# Nanobody variants against the flagellar brake protein YcgR

The target was YcgR from *Thauera aminoaromatica*.

Target sequence: MAELSTPSPASPAPLDGGRGDELEKFTLRGARQILQLLQDLITHRGLITAHTGGGHSFMTAVLKVDEERGRVVLDPSPDPQANRRALAAPRLTCVTQLDGIRIQFPLVGLGEGQDKGRPALFAPLPAEMLRLQRREFYRLQVPLAHELSCLLKAEDLARKPVEVSARVIDIGAGGVAVVVPTGAAEFVIGGTLPACRLALPDGEPIELDLEVRNLNRQTQRNGTEQLRVGLRFAALPRAADTRIQRYIFKTERALNAKARGGL

Starting nanobody, numbered sequentially like the target: DVQLVESGGGLVQAGGSLRLSCAASGFTFSSLAMYWGRQAPGKGREWVSGITSMGHSTAYASSVKGRFTISRDNAKNTLYLQMNNLKPEDTALYYCAREWPSFEAYFANYMQHWGQGTQVTVSS

Folding the sequences together gives this model.
């Protein structure tokens, strides 16, 4: 089980907001800085995970900033339930990444409306945004062609051991995020999954203990729902860490070569 | 509407015990993992414990492991926290929740479904 009082490692902050002063130096509160960062998200067409509470989130994007009215315009979900949850939530917690930098911001007062005759969601500009420019928060988006998987050793609803093969969707220095079939196993934030196996392309799977750091039912841009599980590496051996870092570095270089080759 | 009502707090001597309860309504209690958190004066909210929807797996903060026991009764829609060997450091407002913010979300939406809490005060 993860220690809430453990000193700040390379992984993200612990489960509560007790580390807020540590992250204060990454918080933007200037109106011009906020507008510029939102405009950068629009320009780069950044996908945003918007958390609505109750263990739910949906994928969205900032379509535009209406400076005159002091509002952001968001892409609604094709799933009406996701939109209803968003409109009922007292706030959205938006999470995204821009050029390897993690970005978070709250939106309050979300409303429904039209933008150029198309349905859209509106909210006042956020009063603050977090821009976490630290390497330990970086997550490589795993290319689908790599088919990275993680075998999770968990328990089902009847307390029977089960093995769940989960697709890895992102990987960083401190952990992975995976997709798990609904109902395959029970998870709780803070829970530990011992002796899981991470399959990298170039060798035998890595055996490691994982800790559940987040759980959400995520509605994708196409409206489908999947269970996303955020998992931290517990007590990662140096050799395993080296293999993970090599995978990340090699994959980044391959993706960058493809991009600068004028494709 | 979702309601979470905590009870069972109070003033207790160091080394004593308390049992907290959280009565839940307005949602399908048995389908969700549940959590206890606490907030000491002048500090942020601290995750204390979590339990899976059927009660088969639990997790604890290192500061309370071995002293606190989380449990649930799905027939009564009630979450419990048995607190033994209490220390002055355990003094806090204790609250239950049906979600806990992601470690990756600084501006987490955890305030949405928290009760008012129950005060635990441990005297030395």
């Amino acid at each position: 089980m993860a220690e809430l009082s453990t000193p700040s490692p390379a992984s993200p902050a612990p489960l509560d907001g007790g580390r807020g002063d540590e992250l204060e130096k990454f918080t933007l509160r200037g109106a011009r800085q906020i507008l510029q960062l939102l405009q950068d998200l629009i320009t780069h067409r950044g996908l945003i995970t918007a958390h609505t509470g109750g263990g739910h989130s949906f994928m969205t994007a900032v379509l535009k900033v209406d400076e005159e009215r002091g509002r952001v315009v968001l892409d609604p979900s094709p799933d009406p339930q996701a939109n209803r949850r968003a409109l009922a939530a007292p706030r959205l917690t938006c999470v995204t990444q821009l050029d390897g930098i993690r970005i978070q911001f709250p939106l309050v007062g979300l409303g429904e409306g039209q933008d150029k005759g198309r349905p859209a969601l509106f909210a006042p500009l956020p009063a603050e945004m977090l821009r976490l420019q630290r390497r330990e928060f970086y997550r490589l988006q795993v290319p689908l062609a790599h088919e990275l998987s993680c075998l999770l050793k968990a328990e089902d609803l009847a307390r029977k051991p089960v093995e769940v093969s989960a697709r890895v969707i992102d990987i960083g220095a401190g952990g992975v995020a995976v997709v798990v079939p609904t109902g395959a196993a029970e998870f709780v934030i803070g829970g530990t999954l011992p002796a899981c196996r991470l399959a990298l392309p170039d060798g035998e799977p890595i055996e490691l203990d994982l800790e559940v750091r987040n759980l959400n039912r995520q509605t994708q841009r196409n409206g489908t729902e999947q269970l996303r599980v955020g998992l931290r590496f517990a007590a990662l051996p140096r050799a395993a860490d080296t293999r993970i870092q090599r995978y990340i570095f090699k994959t980044e270089r391959a993706l960058n070569a493809k991009a600068r080759g004028g494709l | 509407d979702v309601q979470l009502v905590e009870s069972g707090g109070g003033l207790v001597q160091a080394g004593g015990s308390l049992r907290l309860s959280c009565a839940a309504s307005g949602f399908t209690f048995s389908s969700l993992a549940m959590y206890w958190g606490r907030q000491a004066p002048g500090k942020g909210r601290e995750w204390v414990s979590g339990i899976t929807s059927m009660g088969h797996s639990t997790a604890y903060a290192s500061s309370v492991k071995g002293r606190f026991t989380i449990s649930r009764d799905n027939a009564k829609n009630t979450l419990y926290l048995q607190m033994n060997n209490l220390k002055p450091e355990d003094t806090a407002l204790y609250y239950c929740a049906r979600e806990w913010p992601s470690f990756e979300a600084y501006f987490a939406n955890y305030m949405q479904h928290w009760g008012q809490g129950t005060q635990v005060t441990v005297s030395s």

All structures and binding effects described here were predicted by computation, and none was measured.

## A33Y

In the starting binder, A33 of CDR1 grazed target F187 and V188. With tyrosine there, predicted binding was greatly reduced, and the swap was dropped. No reliable pose emerged, possibly because the ring needed more room than the site offered.

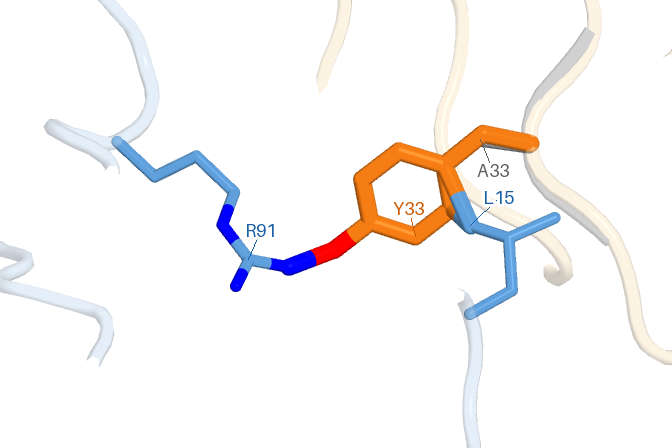
A33Y near target L15 and R91 (blue), with the old side chain gray, the new one orange and the old binder overlaid on the new pose. Only one of the repeated predictions is pictured each time, with dashes for its possible hydrogen bonds; the description keeps to bonds found in a majority of the models.

## E104W

Binder E104, in CDR3, formed salt bridges with target R102 and R139 and a backbone hydrogen bond to target Q104. The tryptophan design was expected to be a far weaker binder and was set aside. It could not be placed with confidence; lost charge and added bulk were both plausible causes.

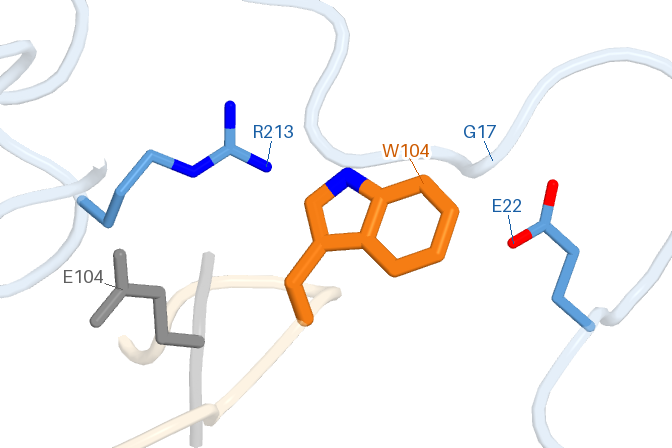
E104W with target G17, E22 and R213, the old binder superposed on the new pose.

## E104S

The same salt-bridging glutamate was changed to a small, neutral serine. The modelled interface deteriorated sharply, so E104 stayed. The pose was again uncertain, suggesting that bulk alone did not explain the tryptophan result.

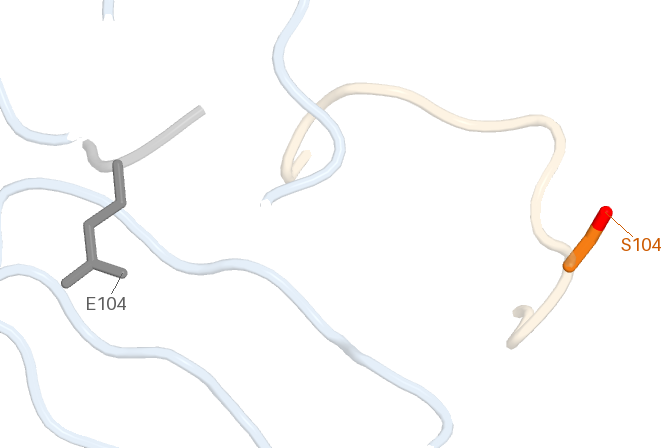
E104S, with the old binder overlaid on the new pose and no target residue near enough to show.

## E104D

Aspartate shortened the acidic side chain that had reached target R102 and R139. Predicted binding improved, and this became the working design. In a shifted pose, D104 only brushed target R102 and R213, while binder F103 gained packing against target I189 and G190 and a backbone-to-backbone hydrogen bond with R213. The position appeared to favor negative charge, although the original salt bridges were dispensable.

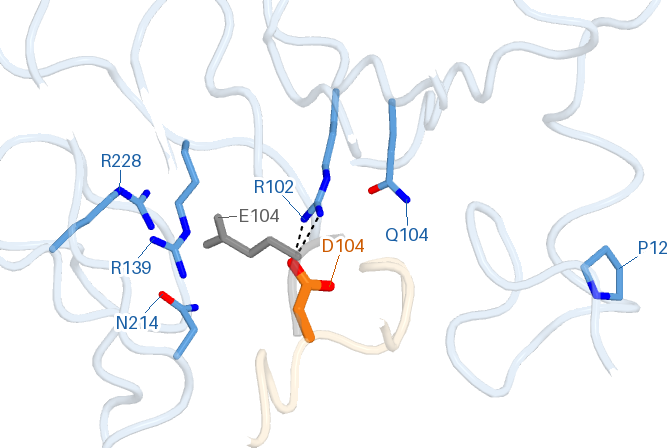
E104D among target R102, Q104, R139 and N214.

## N109D

Binder N109, in CDR3, made only glancing contact with target D16. Aspartate left predicted binding essentially unchanged and was not adopted. D109 hydrogen-bonded to target H51 and N216, but the binder shifted and lost packing on target G54, T93 and G190, which may have cancelled the gain.

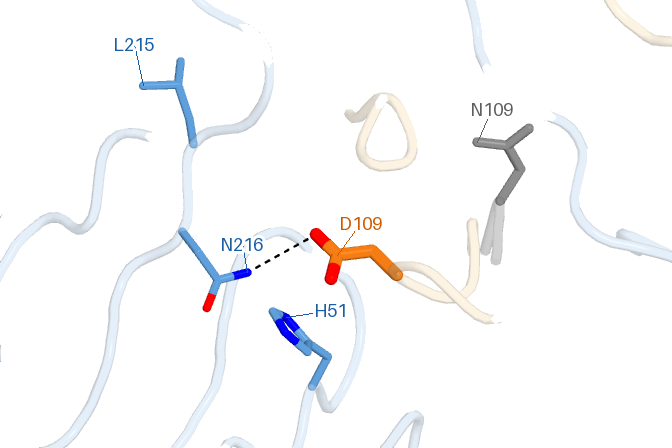
N109D beside target H51, L215 and N216, the old binder overlaid on the new pose.

## Y106A

The ring of binder Y106 in CDR3 rested against target L23 and F137. Trimming it to alanine was predicted to be probably harmful, and tyrosine was retained. A106 made a backbone hydrogen bond to target Q104, but the pose moved and binder F103 lost its recently acquired contacts. The ring may have steadied the loop by covering a hydrophobic patch.

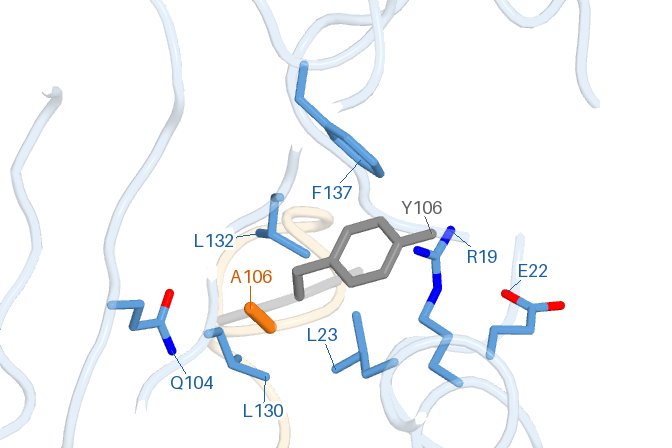
Y106A with target L23, Q104, L130, L132 and F137.

## N109E

Binder N109, still skimming target D16, was next replaced by glutamate. By the model, this design was more likely to bind, and the swap was carried forward. E109 packed against target H51 and T93 in an adjusted pose, and binder A108 gained a backbone hydrogen bond to T93. Since aspartate had brought no benefit, reach probably mattered more than charge alone.

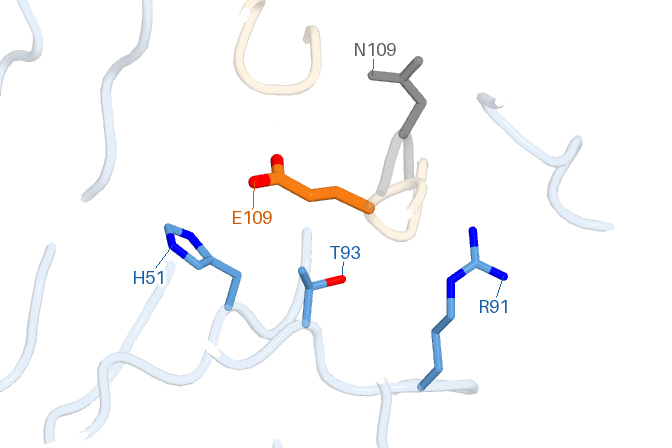
N109E near target H51, R91 and T93, the old binder superposed on the new pose.

## T52Y and W100V

Binder T52 in CDR2 lay against target E186 and V188, while W100 in CDR3 lightly touched target I189. Together, the swaps greatly reduced predicted binding, and neither was kept. No dependable pose was found. Crowding at position 52 or loss of the tryptophan's support for CDR3 could have been responsible.

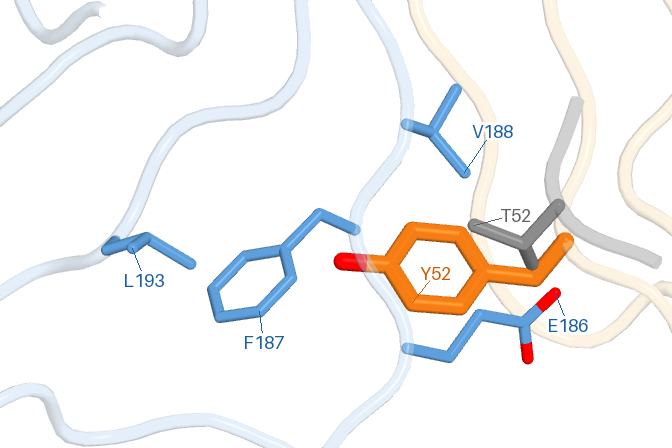
T52Y with target E186, F187, V188 and L193.

## L32Y and H56G

Binder L32 in CDR1 had no consistent target contact, and H56 in CDR2 leaned on target R159. The modelled interface improved, so both swaps entered the working design. Y32 packed against target R217, while G56 only grazed target E155 and R159. As the pose shifted, binder T52 reached target F187, and binder M54 met target L157 and R159. Either the new aromatic contact or a more flexible CDR2 could have supplied the gain.

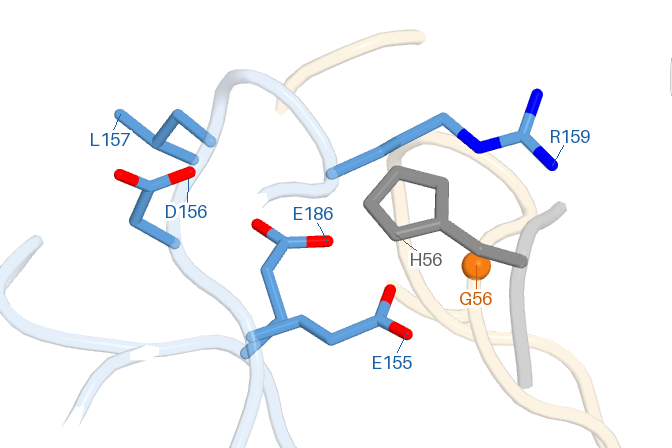
H56G beside target E155, D156, L157, R159 and E186.

## S53Y and F103I

Binder S53 in CDR2 hydrogen-bonded to target E186, and F103 in CDR3 sat against target I189, G190 and R213. The model rated the doubly changed design far less likely to bind, and it was discarded. Its placement was unresolved. Each swap plausibly disturbed a useful contact, but their effects could not be separated.

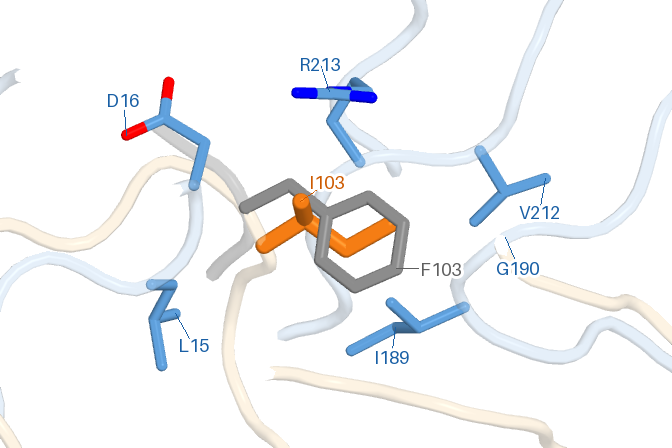
F103I among target I189, G190, V212 and R213.

## D104I and F107K

Binder D104 by now formed a salt bridge with target R213, while binder F107 covered target Q104, F105, P106, E128 and L130. This pair of swaps was predicted to be very harmful, leaving the working design as it was. No trustworthy pose remained. Removing the acid, putting a charge on a largely nonpolar patch, or both may have caused the loss.

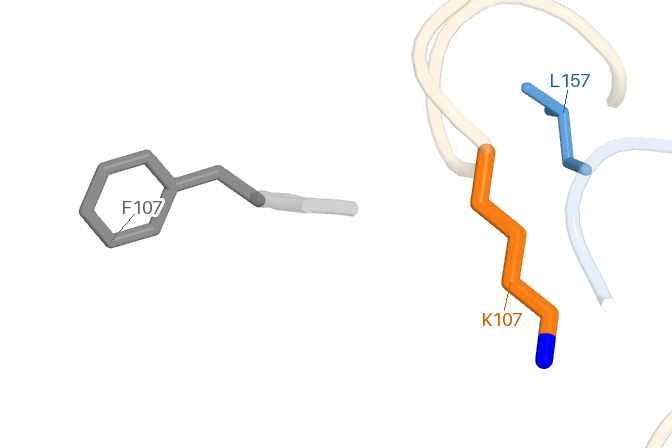
F107K with target L157, the old binder overlaid on the new pose.

## M54S and F107I

Binder M54 in CDR2 packed against target L157 and R159, its backbone bonding to E186, and binder F107 occupied the patch around target F105. With serine and isoleucine in their places, the design was expected to be a stronger binder, and both were kept. S54 hydrogen-bonded to target E186 through its side chain and backbone, and to R159 through its backbone. I107 preserved most of the ring's contacts and added target T93. Extra hydrogen bonding or a better hydrophobic fit may have helped, though neither swap was tested alone.

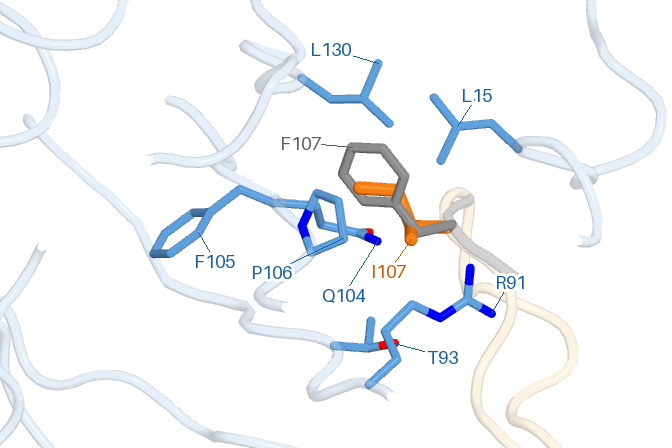
F107I against target T93, Q104, F105, P106 and L130.

## E109S and Y110Q

In CDR3, binder E109 hydrogen-bonded to target H51 and lay against H51 and T93, while Y110 rested on target G53 and P90. Predicted binding was reduced, and the pair was rejected. S109 hydrogen-bonded to target R91, and Q110 to target H51, R91 and T93. However, the binder moved and lost packing on target F187, V188 and R213, which perhaps outweighed the new bonds.

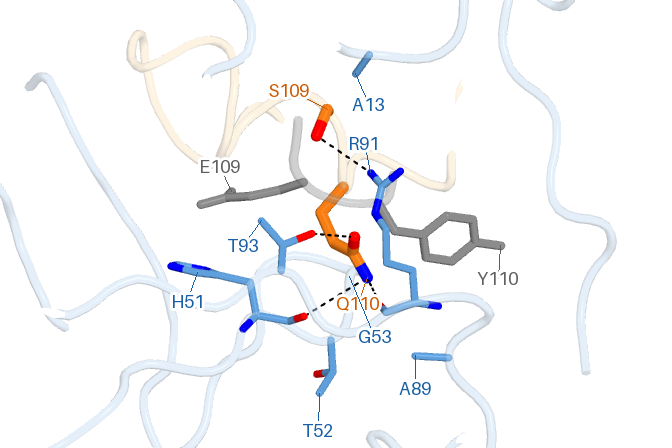
E109S and Y110Q with target A13, H51, G53, R91 and T93.

## T52Y and Y110Q

Binder T52 hydrogen-bonded to target E186 and packed along E186 to V188; binder Y110 still contacted target G53 and P90. The modelled interface deteriorated with these swaps, and neither was carried forward. Y52 kept the packing without the hydrogen bond, and Q110 again found polar partners, but in the shifted pose binder S54 lost its backbone bonds to target R159 and E186. Disruption of this CDR2 network was a plausible cause, as was loss of the ring at position 110.

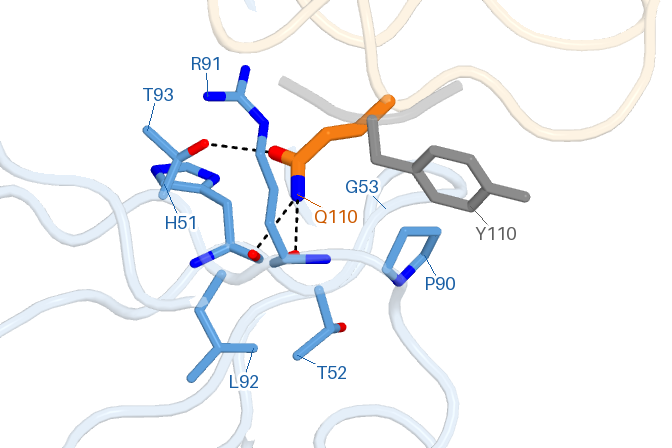
Y110Q near target H51, G53, P90, R91 and T93.

## The final design and what the predictions favored

The best design carried L32Y, M54S, H56G, E104D, F107I and N109E. Its interface was modelled with confidence, and it was expected to be a far stronger binder than the start.

Final sequence: DVQLVESGGGLVQAGGSLRLSCAASGFTFSSYAMYWGRQAPGKGREWVSGITSSGGSTAYASSVKGRFTISRDNAKNTLYLQMNNLKPEDTALYYCAREWPSFDAYIAEYMQHWGQGTQVTVSS

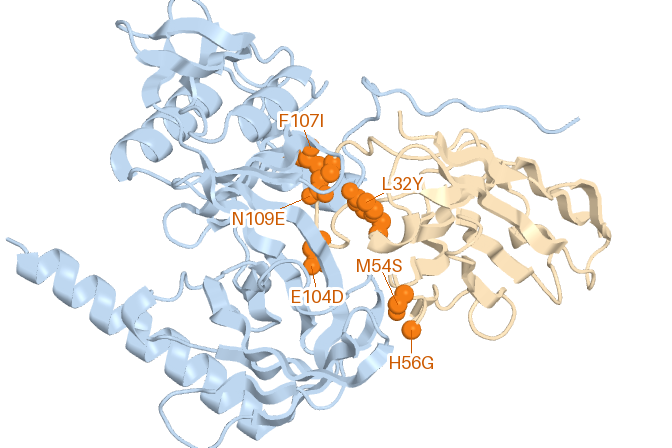
The final complex, with the target pale blue, the binder pale orange and side chains differing from the start as orange spheres.

In CDR3, the predictions favored hydrophobic side chains at several sites: binder F103 on target I189, G190 and R213; Y106 on target L23, L132 and F137; I107 on target F105, P106 and L130; and Y110 on target G53 and P90. Among these, they preferred a short acid at position 104, paired with target R213, and the longer glutamate at 109, reaching target H51 and T93.

Around target E186, the models favored a CDR2 of small residues, with T52, S53 and S54 supplying hydroxyl groups and glycine at 56. Nearby, the compact binder A33 and aromatic Y35 packed against target V188, with Y35 also bonding to the backbone of target I189.

The predictions argued against bulk at binder position 33, a neutral residue at 104 and probably removal of the ring at 106. Paired swaps gave less direct warnings against tyrosine at 52 or 53, lysine at 107, serine at 109 and replacing the aromatics at 100, 103 or 110. New hydrogen bonds alone did not ensure better predicted binding when packing was lost elsewhere.